The target was a bacterial thioredoxin domain-containing protein, from a family known for thiol-disulfide chemistry. Its binding site was a patch of loops and helical turns, where a tryptophan and a tyrosine lay among prolines, other nonpolar side chains and backbone groups open to hydrogen bonding.

Target sequence: MGAMKRFLPVALVVVAACSSGAAEGPAGVTELSGAAPELSGLTLQGDRFGPSDYAGRVLVVNFWATWCGPCRREQPELSLVEASQGSDGAVFVGVNFRDDTAAARAYLREFGVSYASLEDPSGSLAYRFGVPYLPATIVVDAAGELRFRAVGALDGETLRDLVDRASAA

Starting binder, a 70-residue helical minibinder: DFEKEILKFFKKNKDKFGLPSTPEDFQKAFKKNYDDNKMLKKIYKYFKKKYPNLTEDEIINQIYVFASIQ

Predicted starting complex, target first:
């Protein structure tokens, strides 16, 4: 007991140094507010995607690239959460940041990604959604309000929690 | 803050780093200039502190993303 008390005060100082947690690390979650930018464009398969595909539902927007190691590492977790959504659940969409289209399509096949990804060859979608780094996941509620941004590789448990919290809004 | 300084640095030096370009060309330019540039060393350390579990190349790719979106 005494030895644990000695370390607890030090741990609390380290936790208070988390007030410098302005340094939310790569997997850091930030609460957002305000109307989400419109999400529209061409999918990697050449189809059009737009507001009618997600209106009235929670939207999960995942920014990724084939050359992004952490993006590749999180993809299976994202796919599992997406597969757990019912017809009334969240809509998932990827945004492929400044990538070779053939490589991006191969990535989708490699990971068995069933949801659409939009092309972002200029990075303009990443800019409008305030994406600073890859991967990034933006959660938008059913009313079109920005709720969360997760930067860095995301686990399924955390993503599921963010989707549930956006649904309760 | 320091992220604004990073953006100013890359905006001033776009041609040297091939921005906006490819991650491969940015990697080459970053590594080529690293040893002789105190600002690149500061930028790398800033990102490494943020993402301690990423590889060197993955860190430089994050710097590329940051510089390219702005």

At the start, the binder's fourth helix lay against the target's W67, P70 and Y133, while side chains from its first and third helices also reached Y133. Every structure and outcome below was computed, with designs judged on their predicted interfaces and nothing measured at the bench. Each design was an edited copy of the working design, the best binder up to that point.

The first design combined F47->L, K50->F, Y64->A and S68->G, and it scored far below the starting binder. F47 and K50, in the binder's third helix, had rested on the target's Y133. In its fourth helix, Y64 had lain against the target's W67, and S68 had grazed the target's F97 and R98. The variant could not be placed reliably. Lost aromatic packing or a helix loosened by glycine could have been responsible, but no single edit could be blamed.

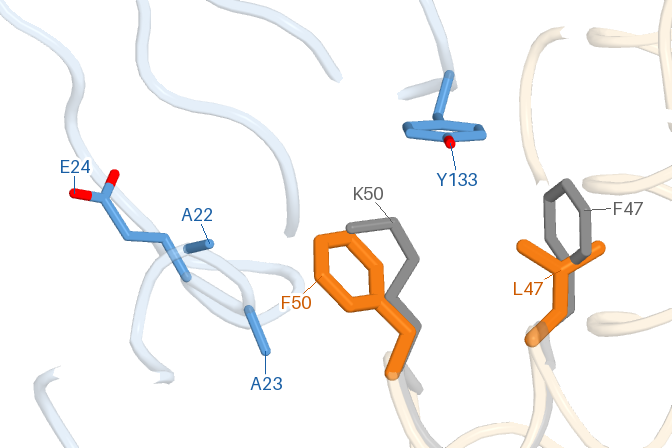
K50->F and F47->L are laid onto the earlier pose near the target's E24 and Y133, with old side chains gray, new ones orange and target residues blue. These views use one predicted model apiece and draw its polar contacts as dashes; the discussion ignores those that don't recur across predictions.

P23->V, K50->W, Y51->I and E58->Y together were predicted to weaken binding greatly. The binder's P23 had touched the target's W67, its K50 and Y51 the target's Y133, and its E58 the target's P70. E58 had also formed a salt bridge with the target's R73, which an uncharged tyrosine cannot replace. With no dependable structure for the variant, that remained only one possible cause.

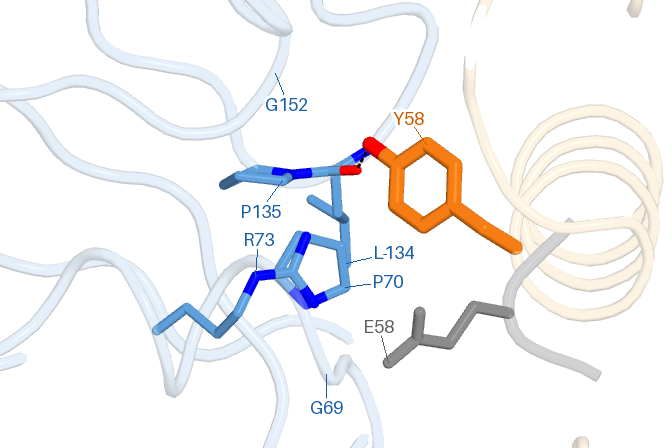
E58->Y is shown near the target's G69, P70 and R73.

P23->H, in the second helix, scored above the starting binder and became the working design. Proline had simply rested against the target's W67. Histidine kept that packing and added a hydrogen bond to the same residue. The gain probably came from its flat, polar ring, which can do both jobs at once.

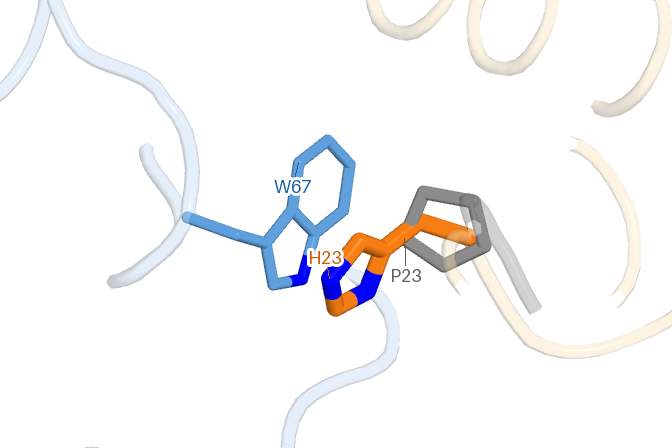
P23->H is shown beside the target's W67.

The next design carried E3->N, F47->W, N61->L and V65->W, and fell far below the working design. The binder's E3 had hydrogen-bonded to the target's Y133, which the binder's F47 also touched. In the fourth helix, N61 had bonded to the backbone of the target's W67, and V65 had sat among the target's W67, F97, Y133 and L134. No clear binding arrangement emerged. Tryptophan may have overfilled the valine's space, though the other edits could also have mattered.

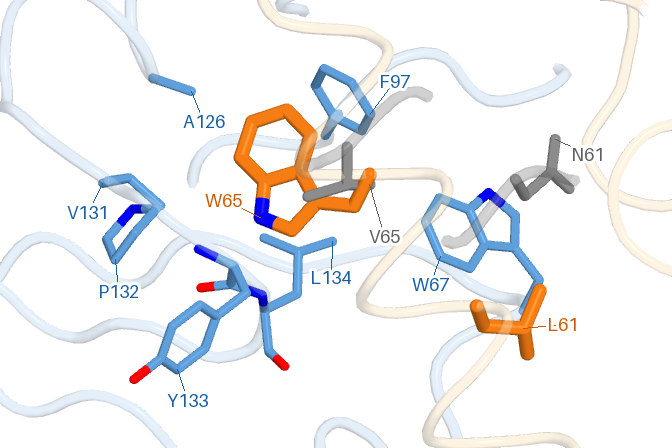
V65->W and N61->L appear with the target's W67, F97, Y133 and L134.

K50->H, N53->S, V65->S and F66->A were predicted to strengthen binding, and all four were carried forward. The binder's S65 no longer reached the target's F97, but stayed against W67, Y133 and L134 and gained a hydrogen bond to the L134 backbone. Its neighbour A66 still touched the target's Y133. Binder position 50 left that tyrosine for the target's P26 and a backbone-to-backbone bond with G25, while S53, in a binder loop, found a new hydrogen bond to the target's E24.

Elsewhere, the binder's E3 and Y51 gained packing. Its H23 and S21 lost hydrogen bonds to the target's W67 and R98, respectively, and its E58 lost the salt bridge. This design alone could not show which edit made the trade worthwhile.

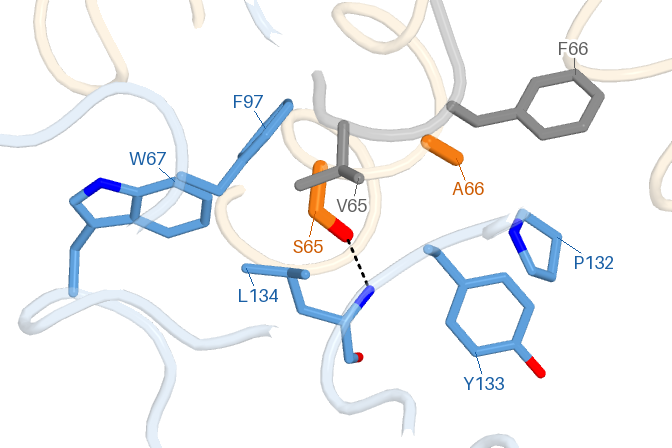
V65->S and F66->A are shown among the target's W67, F97, Y133 and L134.

E3->D, in the first helix, scored level with the working design and was not kept. Glutamate had both leaned on and hydrogen-bonded to the target's Y133, whereas aspartate, one carbon shorter, hardly reached it. Those contacts therefore seemed to contribute little.

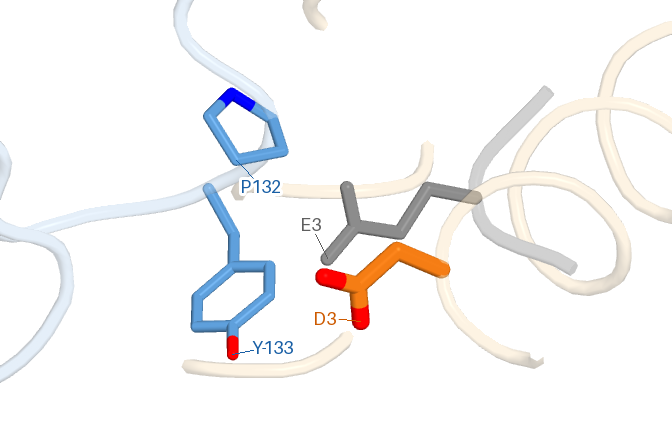
E3->D is shown near the target's P132 and Y133.

Combining E3->D with L7->Q, S53->H and Y64->K sharply weakened predicted binding. The binder's L7 had only brushed the target's P132, but S53 had bonded to the target's E24 and Y64 had lain on the target's W67. The variant had no trustworthy placement. Since E3->D alone had been neutral, the other edits were likelier causes, perhaps through the exchange of an aromatic ring for a flexible, charged lysine.

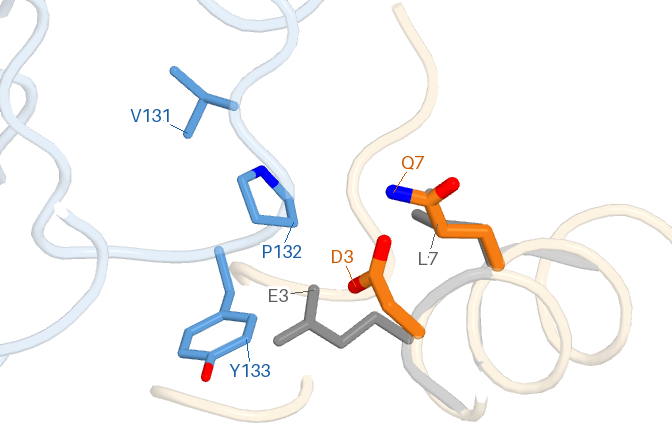
E3->D and L7->Q are laid onto the earlier pose near the target's V131, P132 and Y133.

L54->K, in the loop before the fourth helix, scored far below the working design. Leucine had rested on the target's P70, and with lysine the prediction no longer settled on a complex. A proline ring offers a nonpolar surface with nothing to balance a charge, which probably made it a poor partner for lysine.

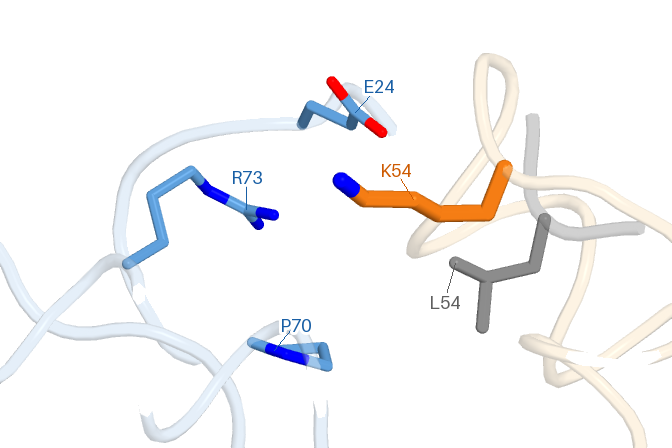
L54->K appears with the target's E24, P70 and R73.

Q62->N, in the fourth helix, was predicted to weaken binding. Glutamine had touched the target's P70 and hydrogen-bonded to the backbone of the target's L134. Asparagine offers the same amide on a shorter arm, and it only skimmed these residues, suggesting that reach mattered. The backbone bond between the binder's H50 and the target's G25 also disappeared.

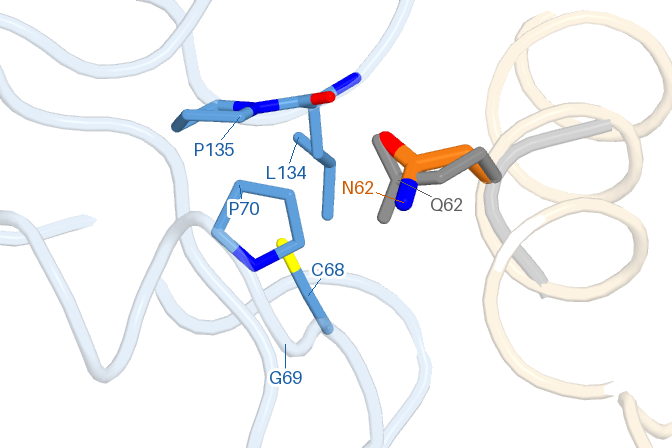
Q62->N is shown near the target's P70, L134 and P135.

N61->S, one position earlier, scored below the working design. Serine still touched the target's W67 but lost asparagine's hydrogen bond to its backbone, and the binder's Y51 slipped off the target's E24. Although serine can form hydrogen bonds, it was probably too short to make this one.

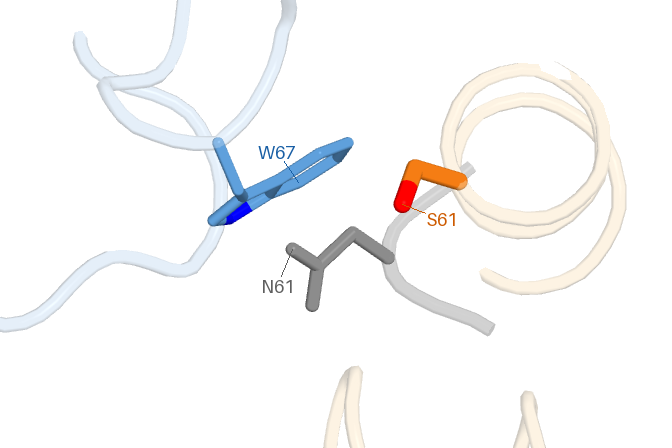
N61->S is shown beside the target's W67.

With S65->L, predicted binding dropped steeply. Serine had fitted between the target's W67, Y133 and L134 while bonding to the L134 backbone. Leucine is bulkier and has no hydroxyl, so crowding and the lost bond were both plausible causes, though the modelled complex was too uncertain to show either.

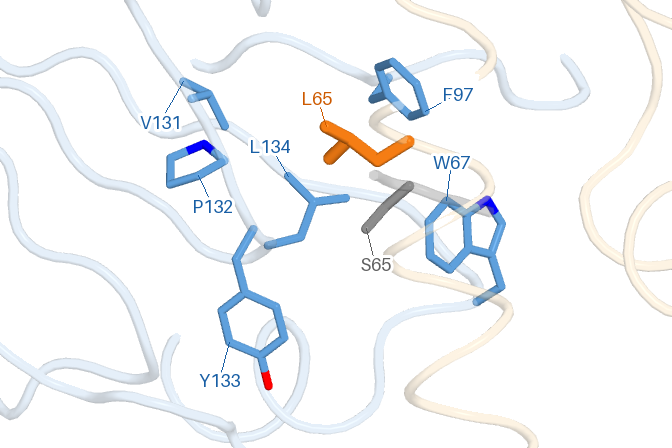
S65->L appears among the target's W67, F97, Y133 and L134.

Y51->F, in the loop after the third helix, scored above the working design and replaced it. Tyrosine had lain against the target's E24, G25 and P70. Phenylalanine kept P70 and met the target's Y133 and G152 instead. Removing the hydroxyl may have let the ring settle into less polar surroundings. The gain came despite the loss of hydrogen bonds from the binder's E3 and H50 to the target's Y133 and G25, respectively.

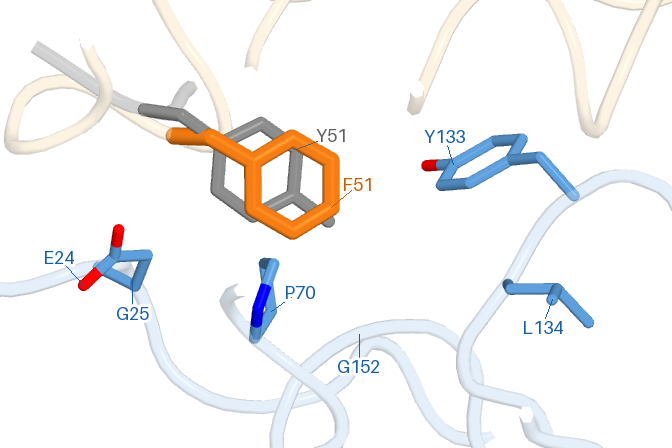
Y51->F is shown with the target's E24, G25, P70, Y133 and G152.

F47->V was predicted to weaken binding by a wide margin. Phenylalanine had reached from the third helix to the target's Y133, but valine made no lasting contact with the target. The binder shifted, pulling its F51 off the target's P70 and G152, and its E3 off the target's Y133. The large ring seemed to have helped position other parts of the interface.

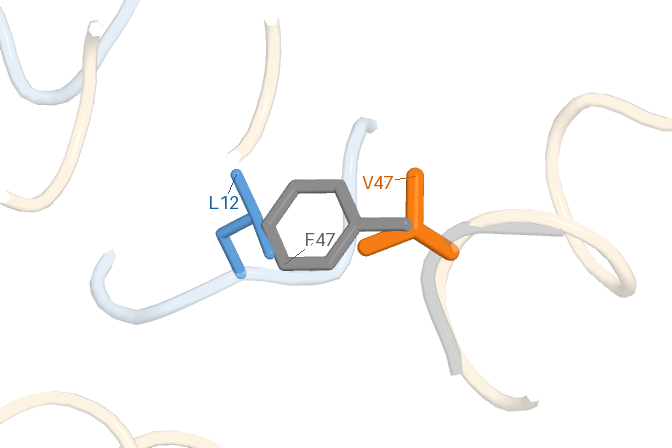
F47->V is shown with the target's L12, with the old binder laid onto the new pose.

P20->S, in the loop before the second helix, scored below the working design. Proline had pressed against the target's R98, which serine only grazed. The binder moved, and a backbone hydrogen bond to that arginine was lost at the binder's S68 and gained at its L19. Proline's rigid ring may have both supplied packing and steadied the loop.

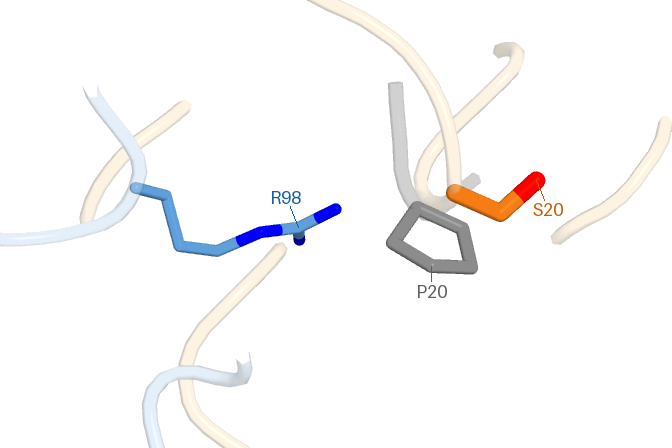
P20->S is shown near the target's R98, with the old binder laid onto the new pose.

Next door, S21->L also weakened predicted binding. Serine had held no consistent contact with the target, and leucine scarcely met the target's R98. The backbone hydrogen bond between the binder's S68 and that arginine was lost, but the local contacts did not explain why.

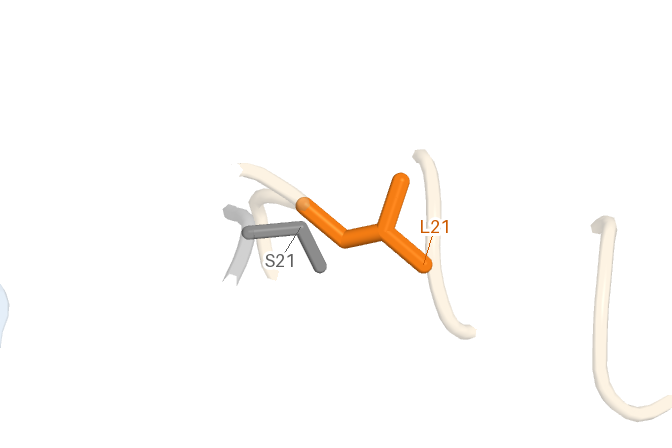
S21->L is shown with no target residue close enough to be drawn.

N61->S was tried again, now alongside F51, and this time scored far below the working design. As before, serine stayed against the target's W67 without bonding to its backbone. The binder also shifted and lost the link between its S68 and the target's R98. The asparagine appeared to be an anchor whose value depended on the rest of the sequence.

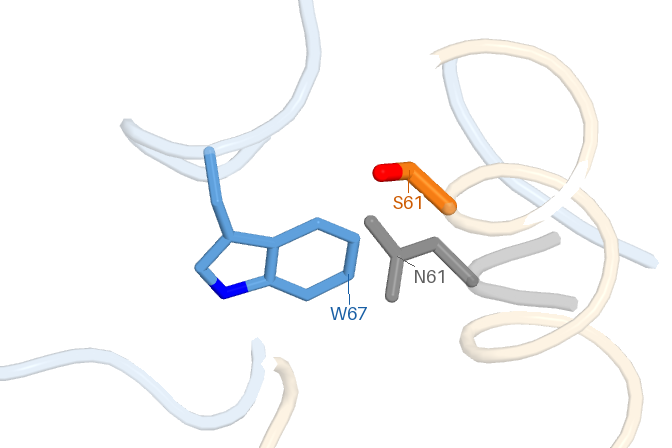
N61->S appears next to the target's W67.

S65->V restored the starting residue and was predicted to weaken binding. Valine regained contact with the target's F97 but could not bond to the backbone of the target's L134. The binder shifted, recovering its salt bridge to the target's R73 while its F51 left the target's P70 and G152. This reversal isolated one of the four edits adopted together, and suggested that here the serine hydroxyl was worth more than extra nonpolar contact.

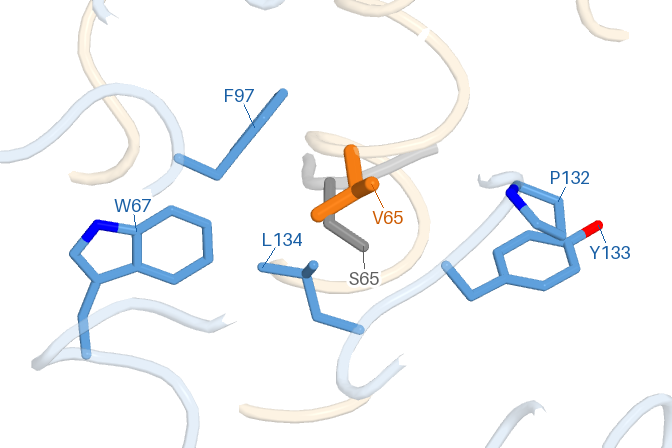
S65->V is shown among the target's W67, F97, Y133 and L134.

S68->A, near the end of the fourth helix, left predicted binding essentially unchanged and was not adopted. Alanine kept the packing against the target's F97 but lost the backbone hydrogen bond to the target's R98. That bond thus looked dispensable, so its loss alone was unlikely to explain the earlier declines.

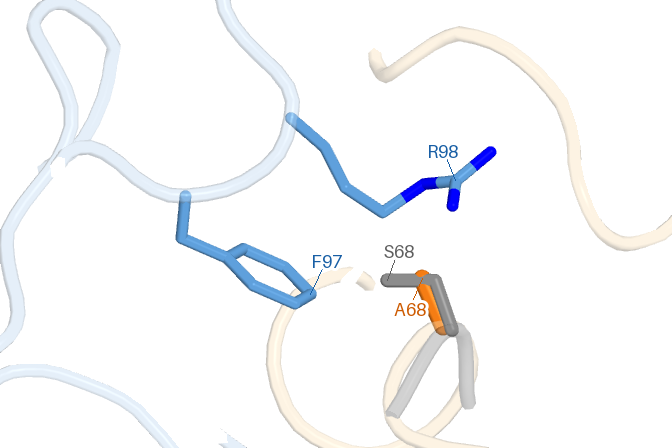
S68->A is shown beside the target's F97 and R98.

S65->K scored far below the working design. In place of serine's close fit and bond to the target's L134 backbone, it brought a long, charged side chain, and no reliable complex was predicted. As with leucine, size was a likely problem, compounded by the cost of burying a charge among nonpolar residues.

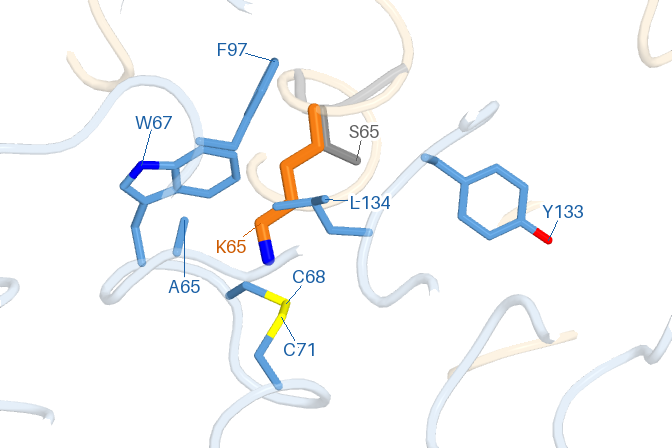
S65->K is laid onto the earlier pose among the target's W67, C68, F97, Y133 and L134.

The best design overall was the one produced by Y51->F, which also carried P23->H, K50->H, N53->S, V65->S and F66->A. It scored far above the starting binder, and its interface was predicted with confidence.

Final sequence: DFEKEILKFFKKNKDKFGLPSTHEDFQKAFKKNYDDNKMLKKIYKYFKKHFPSLTEDEIINQIYSAASIQ

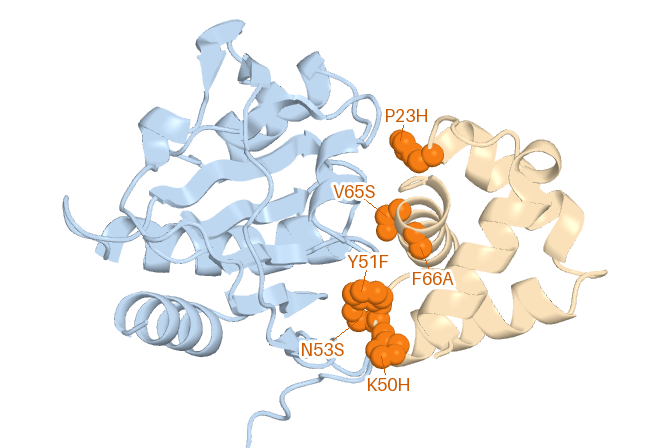
The whole final complex is shown with the target pale blue, the binder pale orange and the side chains that differ from the start as orange spheres.

Against this target, the predictions favored a fourth helix that hydrogen-bonded to the target's backbone with side chains of suitable length. The binder's N61 reached the target's W67, and its Q62 and S65 reached the target's L134. Shorter residues at 61 or 62 scored lower, and at 65 the small, polar serine outscored valine and far outscored leucine and lysine.

Around those bonds, the predictions favored rings and nonpolar side chains: phenylalanine at binder positions 47 and 51 against the target's Y133, leucine at 54 against the target's P70, proline at 20 against the target's R98, and histidine at 23 beside the target's W67. The binder's Y64 and I69 also packed at the interface, though neither was tested alone, and its positions 3 and 68 tolerated conservative edits. The changes to avoid, by these predictions, were bulk or charge at 65, lysine at 54, a small side chain at 47, serine at 20 and leucine at 21.